Designing a minibinder against ribonuclease VapC

The target is ribonuclease VapC: MPMTRVHERLAPIIAAGEAASCALVDLEVLFSARNAREYERIRSRRELSYLHVPNSDAILNRAIEVQGKLAKRGQHRIPIPDLIIAAAAESAGLTVLHYDADFDLIAAVTSQPVEWLVPRGTV

The starting binder is: ESLEELLKKYNEAQEILEKAKEERKERRKEIKKRNVVMVAMSGPEERKFERYLRGHPFVYNPSADKVLDEIEELEDEIEKALQ

Predicted starting complex, target first:
């Protein structure tokens, strides 16, 4: 079952307190909530589990700088949340653990560490 | 159990939860330690991961997560008592 590999990878990271998030990731996750009670439950669980990196003005400006570097490669249309998430991780010296090839494109211009949560195509 | 007793339990559980959130928030300096990673939950496939984790949760603070479950049960009981 493909989600078993995801669970095996994420569970120890979260349990060890080694998972970080930022406001943009939280917004993406909370978007899927079906109602207000579920929204608050997800939000509370994330607050209890994740370390948080701010989405400051400095991070937003770095995301713009990276977007400009990508533009020189014809790639400035990478989704805005990915740019901000990557900039937040870079600012804190964190590997991005992801399942989105856009982070490979970003890392090609920033050299920041990125890693597929599970091998591409698994899910 | 009376509505007053349910509300008291609810408020006590909320206080425990808020303390756990503050303890976690105060550990922001731990971001620079060890193998901390940014977990990017975006896009359709990553939403599948989030849905799966709701059914199979691992959490940093299991005792605080149990308090979340207790709060949900109390909300249901309070809702019934108000009907």

All structures and outcomes here come from computational predictions of the binding interface, not from measurements.

Trial 1 makes the binder mutations N35->F/V37->L/R54->A. Loop residue N35 touches target E18, V37 pairs its backbone with target E18 and A20, and R54 in helix 2 forms a salt bridge with target E38. Relative to the starting design, these mutations seem to strongly disfavor complex formation. The pose shifts, F35 and L37 both bond to the target's A20 backbone, and A54 meets target I42. Disturbed backbone pairing may be the cost.

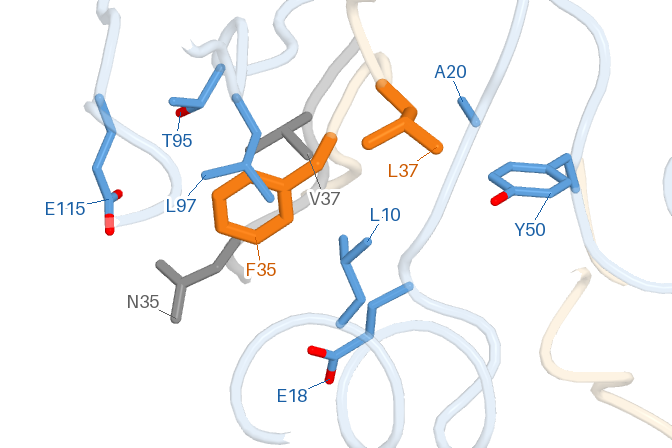
V37->L and N35->F near target E18, A20 and L97, with the old binder laid onto the new pose, old side chains gray, new ones orange and target residues blue. These views use one predicted model apiece and draw its polar contacts as dashes; the description keeps to bonds found in a majority of the models.

Trial 2 returns to the start with F49->Y/R54->D. Besides altering the bridge to target E38, this changes a helix 2 ring lying against target M3, V6, Y99, L117 and V123. The model says the pair weakens the interface. Y49 hydrogen-bonds to target H7 and leaves Y99, L117 and V123, while D54 bridges to target R41 and R45 but sits near the like-charged E38. The added hydroxyl may suit the ring's greasy site poorly.

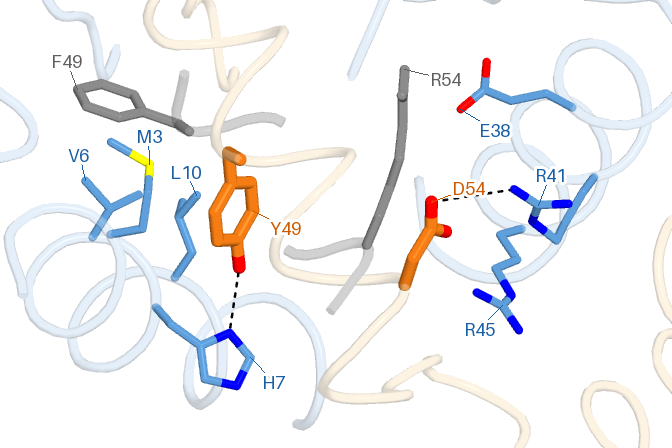
F49->Y and R54->D with target H7, E38, R41 and R45.

Trial 3 tries I31->T/M38->F/A64->G. I31 in helix 1 touches target L51, V53 and L94, loop residue M38 fills a pocket including target C22, A88 and A89, and A64 in helix 3 meets target L48. According to the structural model, binding decreases. F38 additionally reaches target V25 and I85, but T31 and G64 make little contact, so lost packing may outweigh any gain.

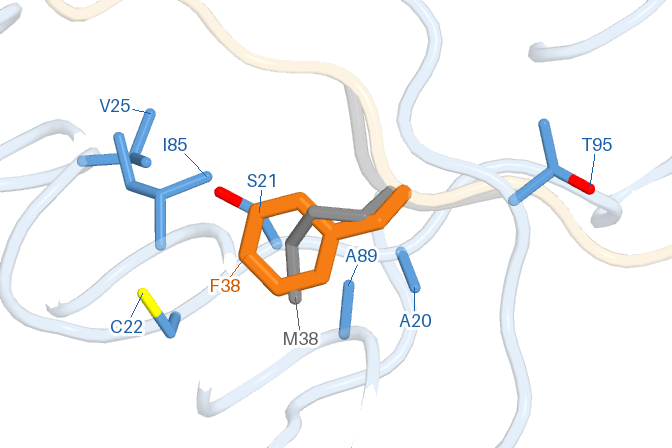
M38->F among target C22, V25, I85 and A89.

Trial 4 combines R54->D/E75->Q, replacing the salt-bridge partners of target E38 and R37. Relative to the running best, the pair seems to leave complex formation about the same. D54 again bridges to target R41 and R45, and Q75 in helix 3 rests on target R37. The new bridges may offset the old, which points tentatively to F49->Y as the liability in trial 2.

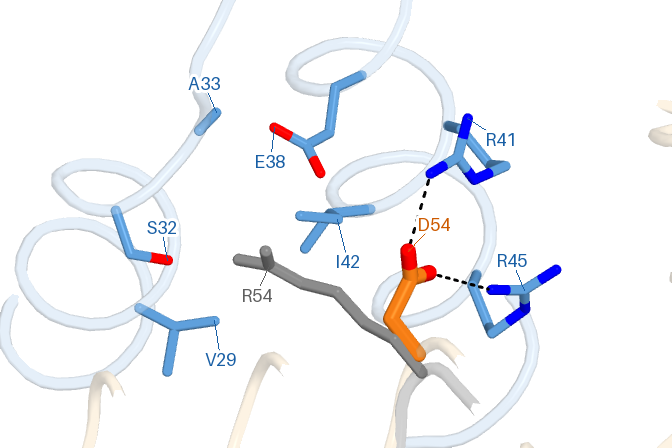
R54->D near target E38, R41 and R45.

Trial 5 makes R34->L/N35->F/E75->Q. Loop residue R34 has no consistent contact, N35 touches target E18, and E75 pairs with target R37. The model says this greatly weakens the interface. No reliable pose emerges, so contacts cannot explain the result. N35->F also appears in trial 1, making it a suspect.

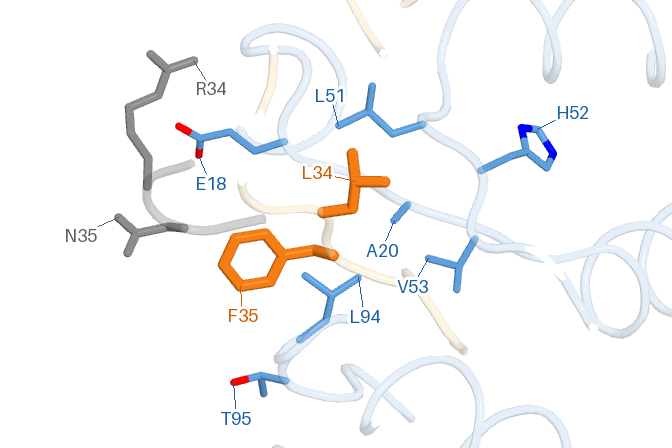
N35->F and R34->L near target E18, L51 and L94, with the variant laid onto the earlier design's pose.

Trial 6 tests Y60->N/A64->L. Loop residue Y60 lies against target A16, G17 and S49, and A64 against target L48. According to the structural model, binding decreases. N60 touches only target A15, L64 stays on target L48, and binder R24 loses its hydrogen bond to target G17. Removing the ring or crowding position 64 may unsettle helix 1.

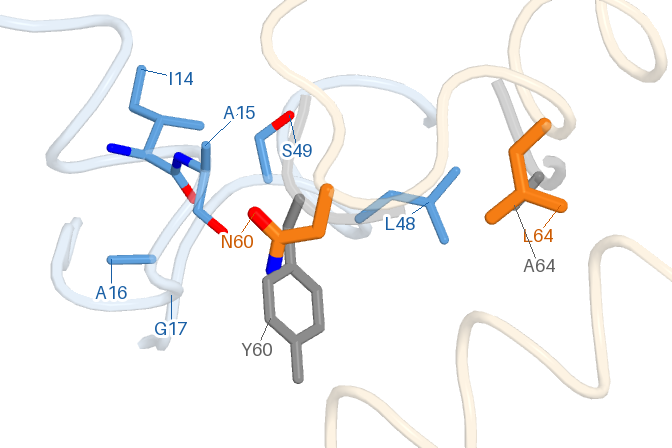
Y60->N and A64->L beside target A15, G17 and L48.

Trial 7 introduces A20->I/A40->M/D76->H. Binder A20 in helix 1 grazes target L48, loop residue A40 bonds to the target's L97 backbone and touches its F103, and D76 in helix 3 bridges to target R37. The set seems to strongly disfavor complex formation. M40 adds contacts with target I85 and Y99, but I20 holds none, H76 loses the bridge, and binder K21 leaves target S44. Loosened helices probably outweigh the loop's extra contacts.

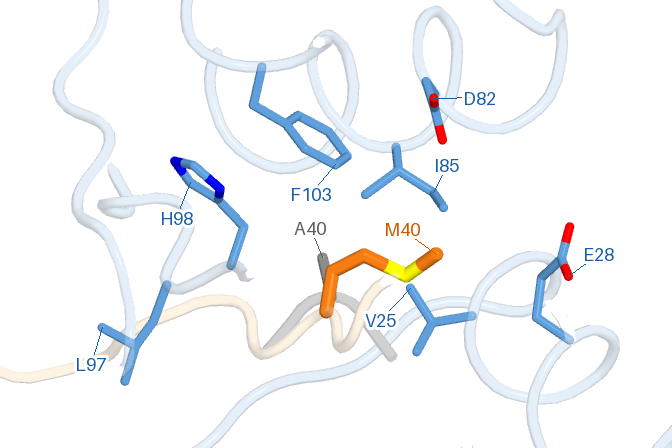
A40->M among target I85, L97 and F103.

Trial 8 makes I16->A/L53->A/Y60->A. I16 in helix 1 has no stable target contact, L53 in helix 2 brushes target H7 and L10, and Y60 covers target A16, G17 and S49. The model says the interface weakens. A60 moves to target I14, A53 grazes target R45, and binder L17 and R24 lose contacts. Both replacements of Y60 accompany these helix 1 losses, suggesting that its ring supports the region.

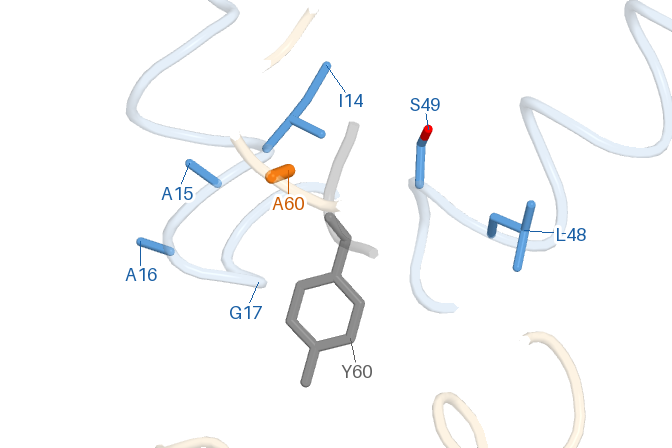
Y60->A near target I14, A16, G17 and S49.

Trial 9 tries Y52->Q/L68->A/E75->M. Y52 in helix 2 rests on target M3 and H7, L68 in helix 3 on target S44 and R45, and E75 pairs with target R37. According to the structural model, binding decreases sharply. Q52 hydrogen-bonds to target T4 instead, A68 scarcely reaches target R45, and M75 finds no partner. Losses on two helices probably add up.

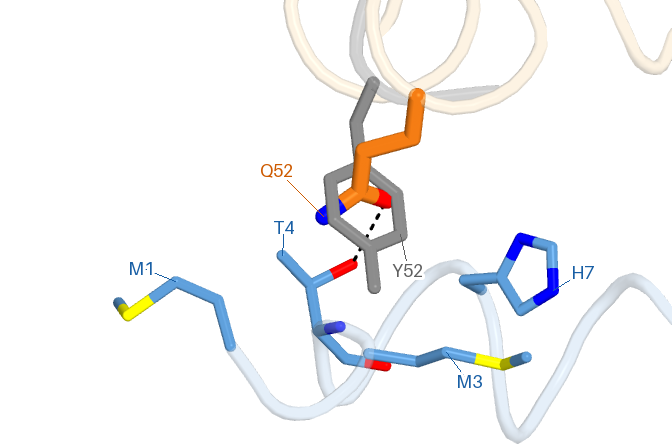
Y52->Q beside target M3, T4 and H7.

Trial 10 tests H56->Q/E75->Q. Loop residue H56 bonds through its backbone to target H7, and E75 bridges to target R37. Relative to the running best, the pair seems to favor complex formation, and both mutations are carried forward. Q56 lies against target H7 while its backbone bonds to target R45, as does that of binder R54. Q75 hydrogen-bonds to target R37. A better-seated loop is a plausible reason, though neither mutation is tested alone.

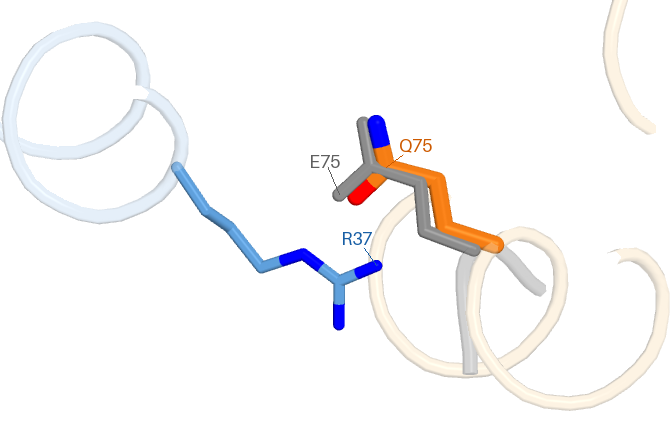
E75->Q beside target R37.

Trial 11 adds I31->T/M38->F/F49->Y to the new running best. I31 touches target L51, V53 and L94, M38 occupies its pocket, and F49 sits between target M3 and Y99. The model says this weakens the interface. F38 reaches target I85, but T31 only skims its neighbors and Y49 again turns toward target H7. Lost hydrophobic packing may be responsible.

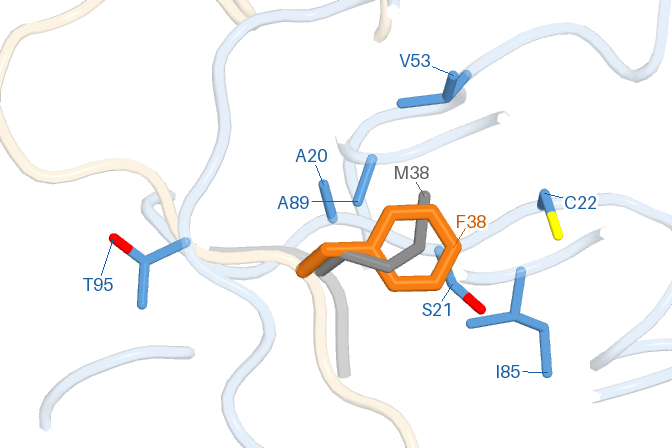
M38->F among target C22, V53 and I85.

Trial 12 makes M38->F/F49->Y, changing the same pocket residue and ring while keeping I31. According to the structural model, binding decreases sharply. F38 gains target V25 and I85, while Y49 once more abandons target Y99, L117 and V123, a likely cost. The drop exceeds that of trial 11, so I31->T appears to help in this background, for reasons the contacts leave unclear.

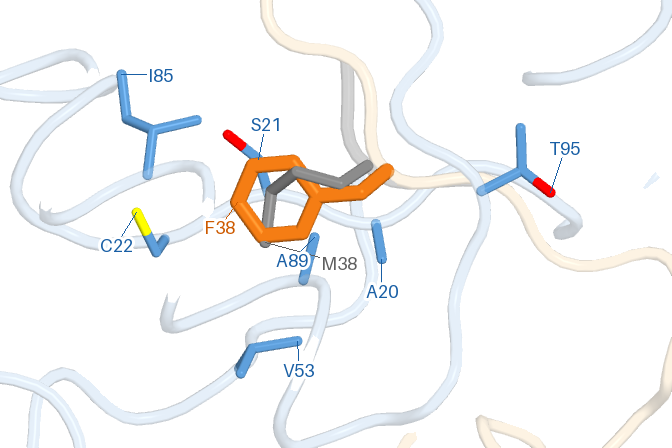
M38->F with target S21, V53, I85 and A89.

Trial 13 combines M38->F/D65->Q, changing the pocket methionine and a helix 3 aspartate that bridges to target R45. Relative to the running best, the pair seems to disfavor complex formation. F38 keeps its backbone bonds to target T95 and L97, but Q65 hardly touches target R45. Losing a negative charge beside this arginine may explain the decline.

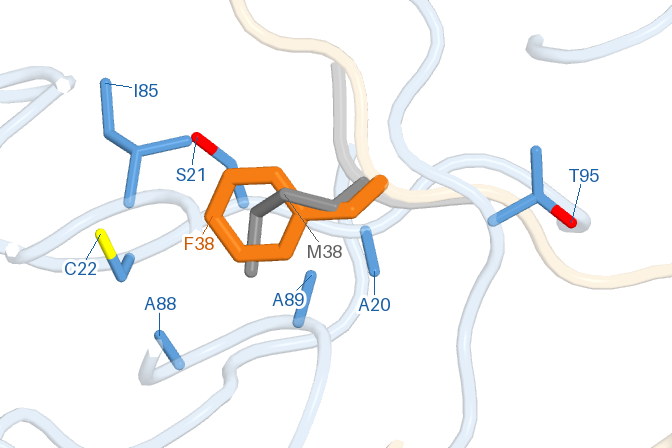
M38->F near target I85, A88 and T95.

Trial 14 tries M38->F/Y52->E, altering the pocket residue and the ring on target M3 and H7. The model says this greatly weakens the interface. F38 fills the pocket as before, but E52 has no lasting contact. Together with trial 9, this suggests that flexible polar side chains replace that ring poorly.

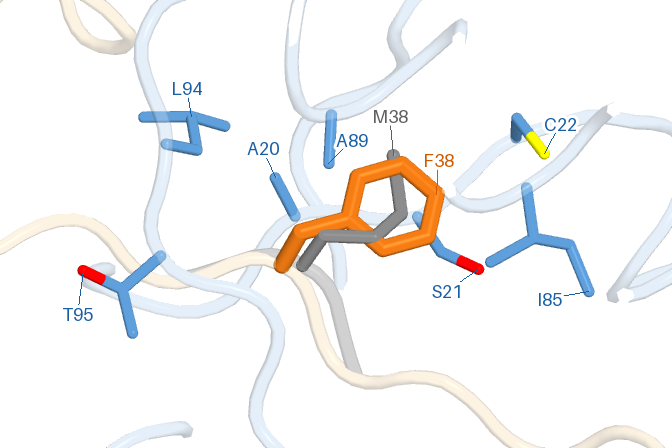
M38->F among target C22, I85 and L94.

Trial 15 makes R27->E/M38->F/F58->V. R27 in helix 1 grazes target L51, M38 sits in its pocket, and loop residue F58 touches target H7, A11 and I14. According to the structural model, binding increases, and all three mutations are carried forward. E27 remains peripheral, F38 adds target A20, V25 and I85, and V58 keeps target A11 and I14. Binder Y52 gains a hydrogen bond to target H7, perhaps because valine leaves more room. F38 packs similarly in designs that fare worse, so it cannot be singled out for credit.

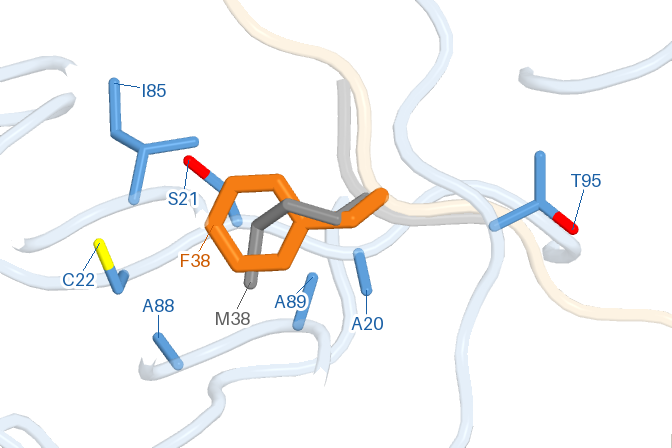
M38->F beside target A20, I85 and A88.

Trial 16 tests R24->L/K48->I. R24 in helix 1 hydrogen-bonds to the backbone of target G17 and S49 and lies along target L48 and L51, while K48 in helix 2 brushes target M3. Relative to the running best, the pair seems to strongly disfavor complex formation. I48 settles against target P2 and M3, but L24 retains only target L48. Leucine's side chain cannot donate hydrogen bonds, which is the likeliest cost.

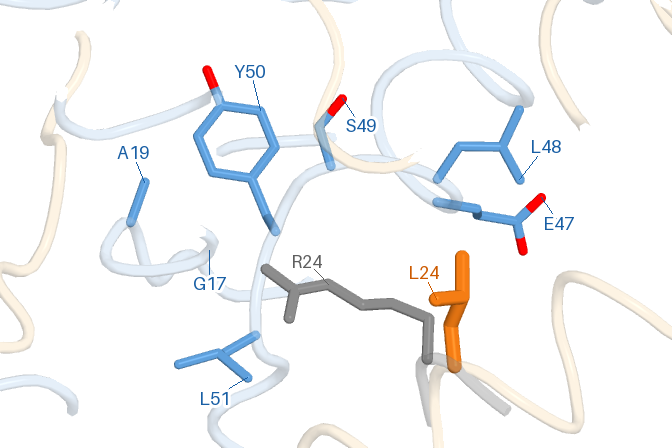
R24->L near target G17, L48, S49 and L51.

The overall best is the design from trial 15, carrying R27->E/M38->F/H56->Q/F58->V/E75->Q and predicted to bind far better than the start: ESLEELLKKYNEAQEILEKAKEERKEERKEIKKRNVVFVAMSGPEERKFERYLRGQPVVYNPSADKVLDEIEELQDEIEKALQ

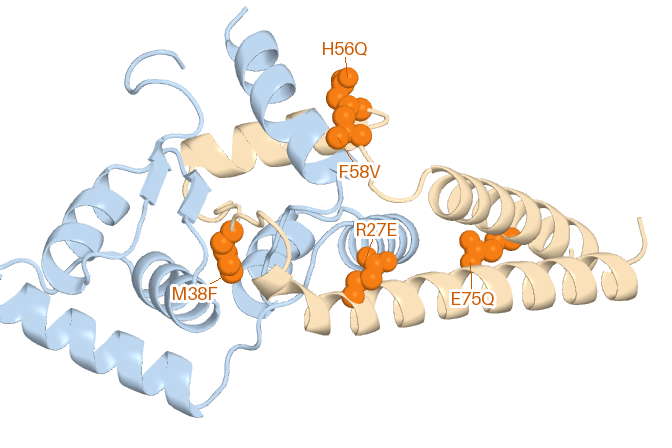
The final complex, with the target pale blue, the binder pale orange and side chains that differ from the start as orange spheres.

Against VapC, the predictions favor a binder whose residues 37 to 40 pair backbones with target E18, A20, T95 and L97, with methionine or phenylalanine at 38 filling the hydrophobic pocket. Around this loop they favor arginine at binder position 24 for hydrogen bonds to the target backbone, phenylalanine at 49, and tyrosines at 52 and 60. Helix 3 should offer acidic side chains, including D65 and D76, to target R37, R41 and R45, although glutamine serves at 75. Glutamine at 56 and valine at 58 suit the loop near target H7.

The predictions argue against phenylalanine at binder position 35, tyrosine at 49, leucine at 24, and removing the rings at 52 or 60. Because every trial changes several residues, these preferences remain inferences, and extra contacts at one position count only alongside what is lost elsewhere.